# A nanobody against a peptidyl-prolyl cis-trans isomerase

The surface this nanobody covered on its target, a eukaryotic peptidyl-prolyl cis-trans isomerase, included a short helical stretch bearing a proline and a histidine. Hydrophobic strand residues, several charged side chains and the N-terminal loop filled out the patch.

Target sequence: MSGQTTFSAAPAITNRQYSSQEGTPGPISYDFSNPIVFFDVNLGSQPMGRIKVQLFKDKLPRTAENFRQFCTGEYKVNGIPQGYKGCKFHRIIKDFMIQGGDFLRHNGTGSASIYGTTTFADESFEFPHEPFSVSMANSGPNTNGCQFFICCTSLPHLDRKHVVFGRVVEGFDVVRKIEHVPTDDNDKPYPFEVTIVECGEM

Starting nanobody: QLQLVESGGGLVQAGGSLRLSCTASGSVISMGWFRQGPGKEREFVAEITLKDGSIYYADSVKGRFTISRDNAKNTLYLQMNSLKSEDTAVYYCAAFYFKGGQEYPVWGKGTRVTVSS

Structure prediction before any mutation:
Amino acid sequence: MSGQTTFSAAPAITNRQYSSQEGTPGPISYDFSNPIVFFDVNLGSQPMGRIKVQLFKDKLPRTAENFRQFCTGEYKVNGIPQGYKGCKFHRIIKDFMIQGGDFLRHNGTGSASIYGTTTFADESFEFPHEPFSVSMANSGPNTNGCQFFICCTSLPHLDRKHVVFGRVVEGFDVVRKIEHVPTDDNDKPYPFEVTIVECGEM
Amino acid sequence: QLQLVESGGGLVQAGGSLRLSCTASGSVISMGWFRQGPGKEREFVAEITLKDGSIYYADSVKGRFTISRDNAKNTLYLQMNSLKSEDTAVYYCAAFYFKGGQEYPVWGKGTRVTVSS
């Protein structure tokens, strides 16, 4: 049986990782009341503002909990929180999407999950890619990890290929500011980085 | 490098029709139309995937606009019927292609559509 390579068009990750035995999640939360997480974002040293994201934990509990713990720092390696604090939006394409979440390699090649594996399965494709949808980057079927993107426009060709697990609920202007940041020829912010300087759960 | 060239824009009365076309060079995953009105962000209009021919429309244009593609000519079309003043915008052809494990959009220069009352 041949595996079909999906033309996954959205941000891909390489499956090159890292330590599964050193990462320890916090206790899995079974509160399914759709939590809100936040990112405080800088361009270089200049504050851009706060983005708030509601996670669809009632429908996608595994994907949402994974993201939530990377926001709160409940996932730890050798007792040290690992997650989105200090992480970059490393790939920004105007009129398309903004991508981040690679807290391991900071360049789009890193992957981790709270579940003791580098990747985890596609949980549900029931939500479409609309402006301000928050979706998992991947490198094909069942390769969700830590990288994510925020849609800057409707991207329906990504439906059923990437797991939408949340939506921006506040800070739409901050997402638009990030979208329009200058980038180099590889769509990396340049000369200044776009950094999540603080994140957590509301 | 993939290049996109749009044509077919112009001035039309409300209720009228226009047909936009876009010629691409190269292999793509999907192609679509986006538009940008004065002072607004670019918004999705319609898209067709090349692998399976799936078609998507923005709610604001369903039933009025039809996207299609001529694979032999590598040409994308947007038939716009029952045009409204709200459809006034610059219309961009878009192509999405896969390179190095990642998707990239390519945009045309745009073609202006003006719907007069």

All structures and binding changes described here were predicted by computation, and none was observed experimentally. Numbering runs sequentially along each chain and follows no antibody scheme. Each mutant was made from, and compared with, the best design so far, called the reference.

## 1. P105Q

Here P105Q sharply lowered predicted binding. The binder's Pro105 had rested against target Ile93 and Phe96, whereas the mutant could not be placed reliably on the target. A compact, nonpolar ring probably suited that hydrophobic spot better than a flexible amide.

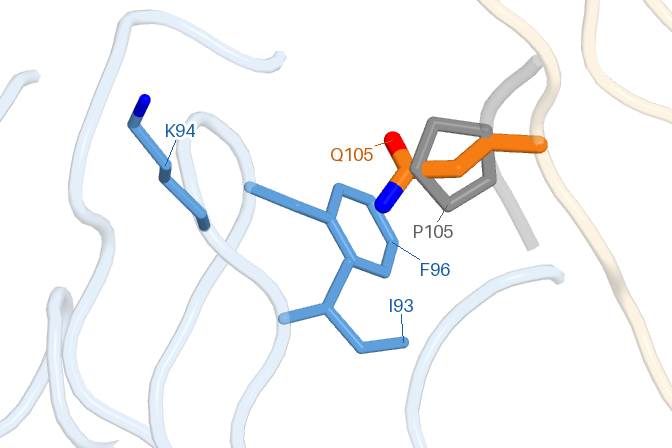
P105Q is overlaid on the reference pose, with the old side chain gray, the new one orange and target Ile93, Lys94 and Phe96 blue. Each close-up shows one of several predicted models, with close polar atoms joined by dashes; the description keeps to bonds found in a majority of the models.

## 2. E47Y

The E47Y mutant was predicted to be a far worse binder than the reference. Binder Glu47 had hydrogen-bonded to both the backbone and side chain of target His157. Tyrosine lay against that histidine and neighbouring Pro156 but made neither bond. This mutant alone could not separate the cost of lost bonds from that of added bulk.

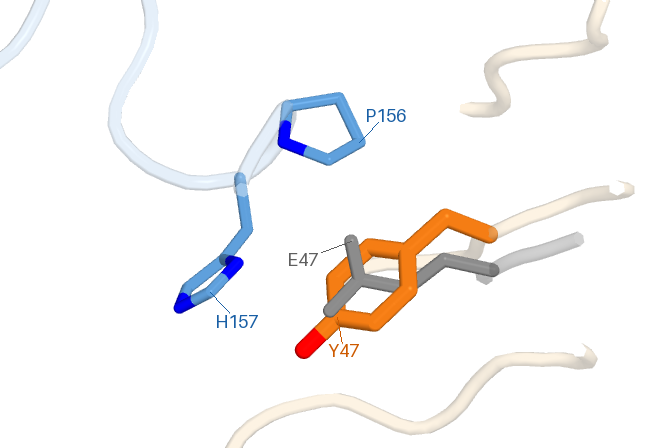
E47Y is shown beside target Pro156 and His157.

## 3. I29T

Computed affinity for I29T was essentially unaltered. Neither isoleucine nor threonine at this binder position made a lasting contact with the target, which may be why the added polarity mattered little. The starting design remained the reference.

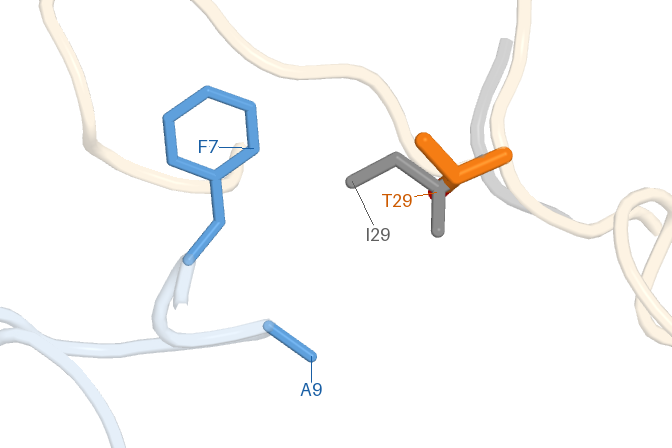
I29T is shown with target Phe7 and Ala9.

## 4. E103R

In the E103R mutant, modelled recognition of the target was much poorer. Glu103, in the binder's CDR3 loop, had hydrogen-bonded to target Ala9, Ala10, Arg91 and His157, partly through its own backbone, and leaned on target Phe96. Arginine gave no dependable pose, suggesting that a longer, positive side chain did not fit this niche.

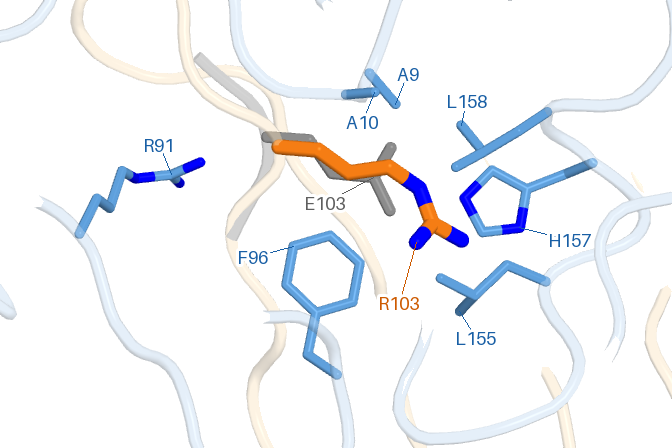
E103R is overlaid on the reference pose among target Ala9, Ala10, Arg91, Phe96 and His157.

## 5. E47N

Here E47N kept predicted binding about steady, and it was not adopted. Asparagine only grazed target Pro156 and His157, giving up the glutamate's hydrogen bonds. Those bonds therefore looked dispensable, leaving bulk as the likelier problem with tyrosine.

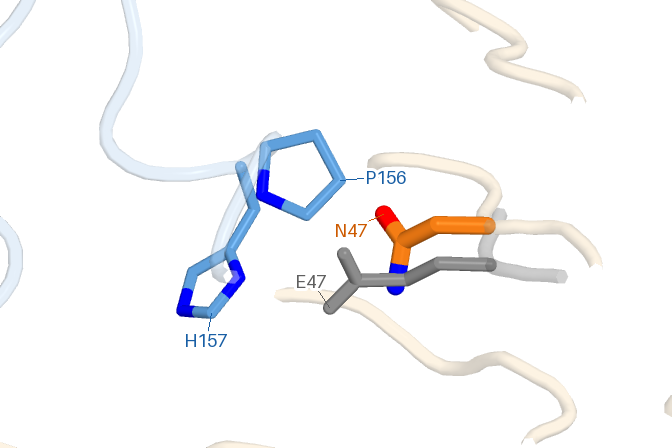
E47N is shown beside target Pro156 and His157.

## 6. T49D

The T49D mutant was a better predicted binder than the reference and took its place. Binder Thr49 had only brushed target His157, while aspartate formed a salt bridge with target Lys161. Matching that positive charge plausibly helped, although binder Glu41 also gained a salt bridge to target Arg176, and binder Glu47 settled against target Pro156.

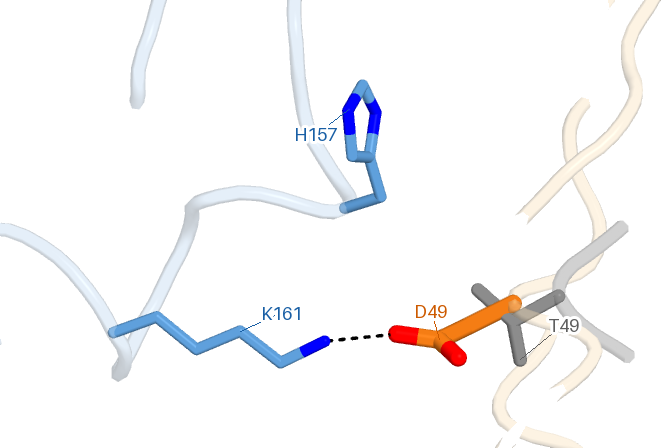
T49D is shown with target His157 and Lys161.

## 7. F96V

Expected affinity for F96V was severely compromised. The binder's Phe96 had nestled against the target's own Phe96, Leu155 and His157, and with valine no trustworthy complex emerged. The short, branched side chain presumably could not span the surface that the aromatic ring had covered.

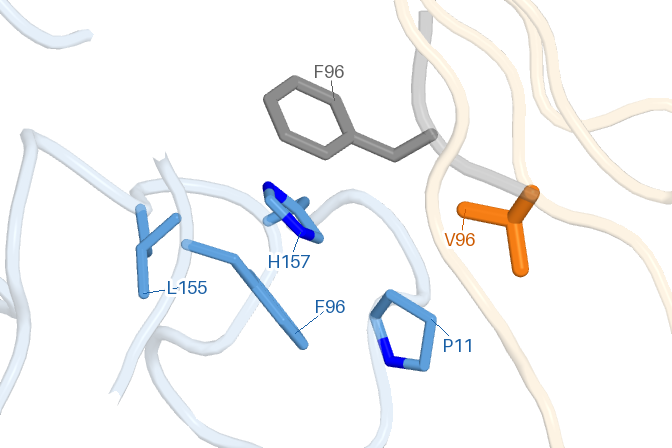
F96V is overlaid on the reference pose near target Pro11, Phe96, Leu155 and His157.

## 8. Y56K

In the Y56K mutant, predicted recognition was intact but no better. Binder Tyr56 had touched target Pro156 and hydrogen-bonded to target Arg160. Lysine kept the proline contact and formed a salt bridge with target Asp159, apparently an even exchange of polar partners. Tyrosine stayed in the reference.

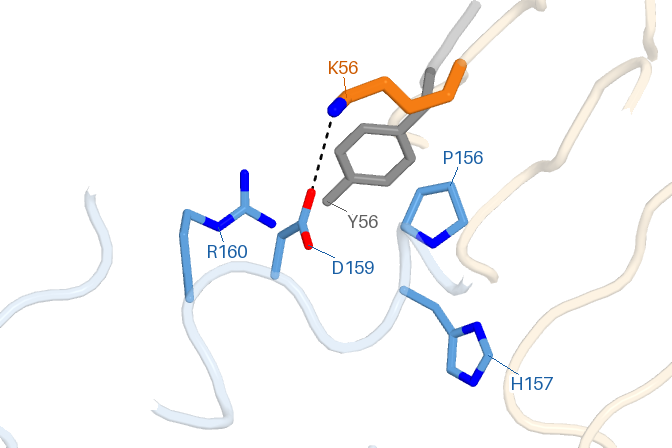
Y56K is shown with target Pro156, His157, Asp159 and Arg160.

## 9. E103L

Here E103L greatly reduced computed binding. In the reference, binder Glu103 hydrogen-bonded to target His157 and, through its backbone, to target Arg91, while the leucine mutant had no reliable placement. With arginine also failing, the site seemed to need the carboxylate's shape and polarity, beyond simple packing.

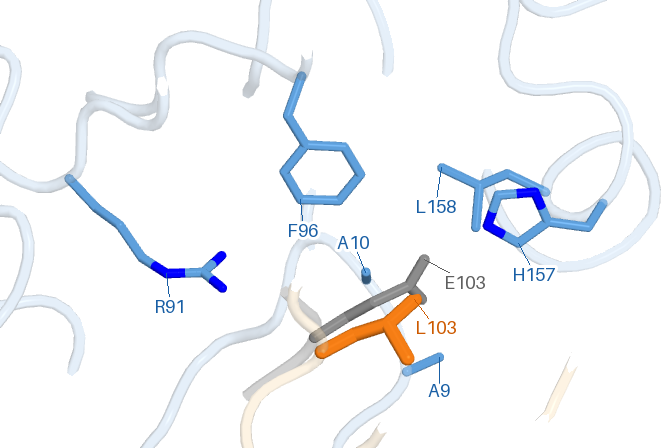
E103L is overlaid on the reference pose among target Ala9, Ala10, Arg91, Phe96 and His157.

## 10. K51S

The K51S mutant was predicted to bind better than the reference, and the replacement was carried forward with T49D. Binder Lys51 had no persistent partner, and serine came only lightly against target Lys161. So small a contact explained little, but removing a positive charge near that lysine may have relieved repulsion.

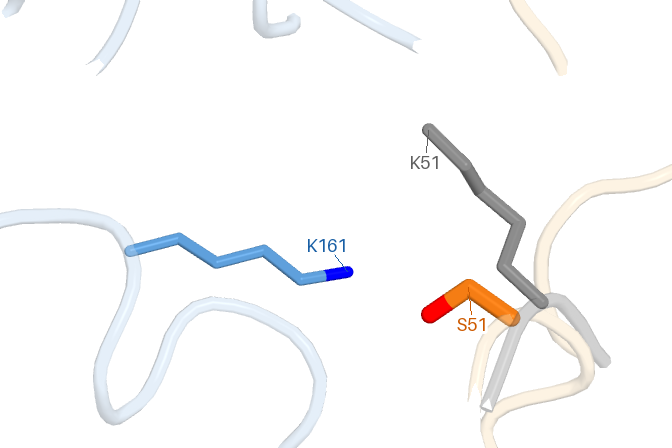
K51S is shown beside target Lys161.

## 11. S30A/S54E

Modelled affinity for S30A/S54E was improved, and both replacements entered the reference. Binder Ala30 lay against target His157, as serine had. Binder Glu54 reached target Arg160, whereas Ser54 had made no stable contact. The pose also shifted, and binder Phe34 left target Thr153. A methyl group by the histidine or an acid near the arginine could each have helped, but neither was tested alone.

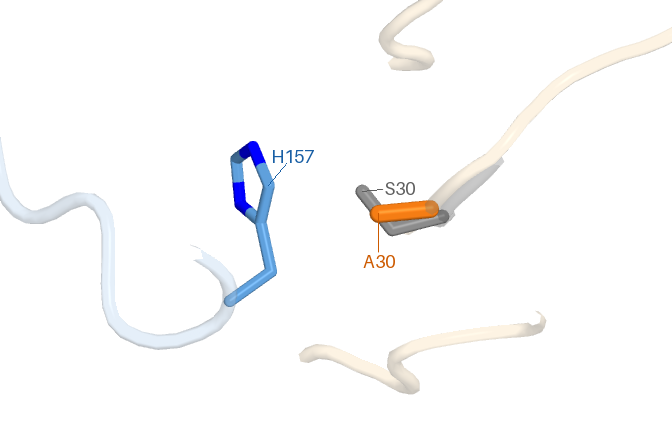
S30A is shown beside target His157.

## 12. E47H

In the E47H mutant, predicted recognition was poorer. Histidine kept the packing against target Pro156 and His157 and a hydrogen bond to the latter, but the backbone bond disappeared and the nanobody moved. Since asparagine had been tolerated without either bond, crowding by the ring seemed the better explanation.

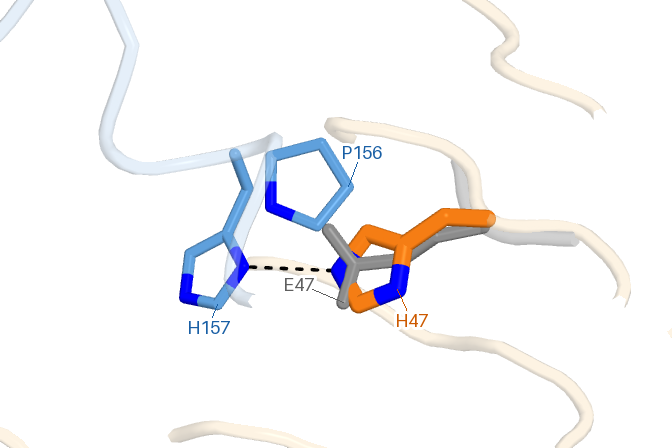
E47H is shown with target Pro156 and His157.

## 13. F98W

Here F98W left expected binding roughly unchanged and was not kept. In this reference, binder Phe98 had no consistent target contact, while tryptophan reached target Thr6 and Phe7. Extra contact with this possibly mobile N-terminal loop appeared to be worth little.

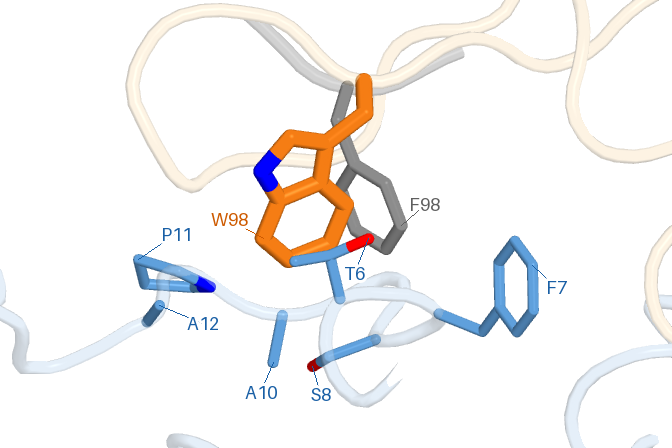
F98W is shown along the target segment containing Thr6, Phe7 and Ser8.

## 14. E47W

The E47W mutant was computed to be a much worse binder than the reference. Like histidine, tryptophan retained the packing and a hydrogen bond to target His157, lost the backbone bond and shifted the pose. New contacts elsewhere, including hydrogen bonds from binder Gln102 and Tyr104 to target Arg91 and Asp187 respectively, did not compensate. Again, the ring was probably too large.

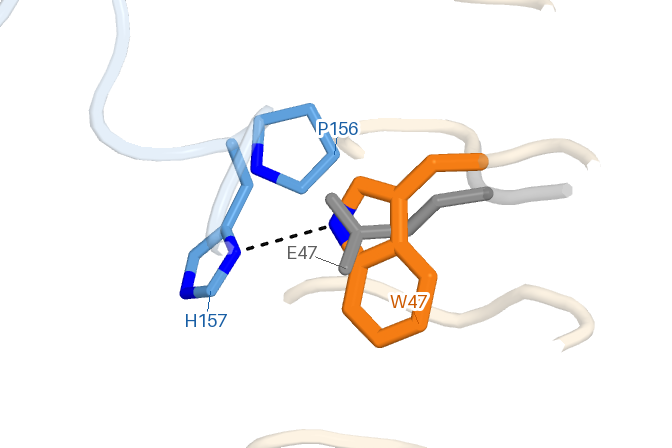
E47W is shown beside target Pro156 and His157.

## 15. E47Y/F98E

Predicted affinity for E47Y/F98E was heavily compromised. Binder Tyr47 touched target Pro156 and His157 without the glutamate's hydrogen bonds, and the pose changed. Binder position 98 held no steady contact before or after. E47Y alone had been very damaging, making it the likely cause, though a contribution from F98E could not be excluded.

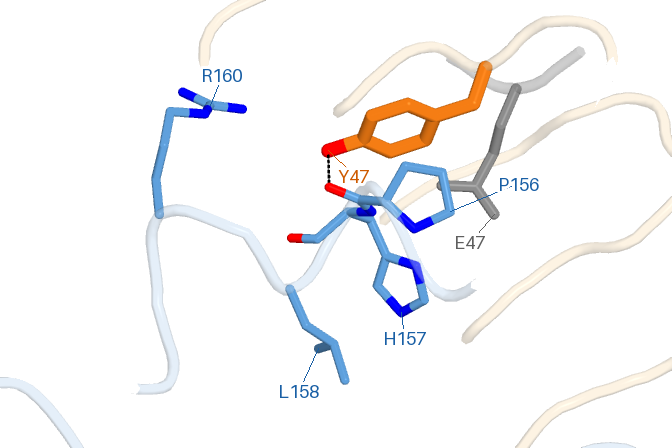
E47Y is shown with target Pro156, His157, Leu158 and Arg160.

## The resulting design and the target's preferences

The best design overall was S30A/T49D/K51S/S54E, which had a confidently modelled interface and was predicted to bind far better than the start.

Final nanobody: QLQLVESGGGLVQAGGSLRLSCTASGSVIAMGWFRQGPGKEREFVAEIDLSDGEIYYADSVKGRFTISRDNAKNTLYLQMNSLKSEDTAVYYCAAFYFKGGQEYPVWGKGTRVTVSS

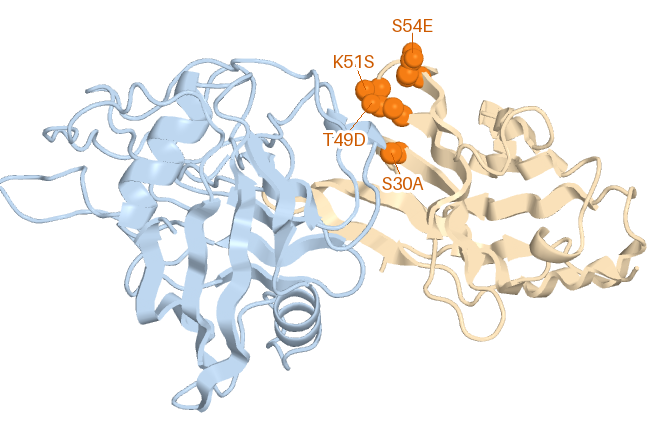
The whole final complex is shown with the target pale blue, the binder pale orange and the side chains that differ from the start as orange spheres.

The predictions favored a core built from the binder's Phe96, Glu103 and Pro105. These supplied an aromatic ring against target Phe96, Leu155 and His157, a carboxylate bonded to target His157, and a compact nonpolar ring over target Ile93 and Phe96. At binder position 47, they favored a modestly sized polar residue, either glutamate or asparagine.

Facing target Arg160 and Lys161, the preference was for acidic or small neutral side chains. In the final model, binder Asp49 formed salt bridges to both, Asp52 paired with the arginine and Ser51 hydrogen-bonded to the lysine. Binder Ala30 and Glu54 were supported only as a pair, while positions 29, 56 and 98 each tolerated the single replacement tried. The changes to avoid in the binder, by these predictions, were a bulky ring at 47, a smaller side chain at 96, loss of the acid at 103 and a flexible polar residue at 105.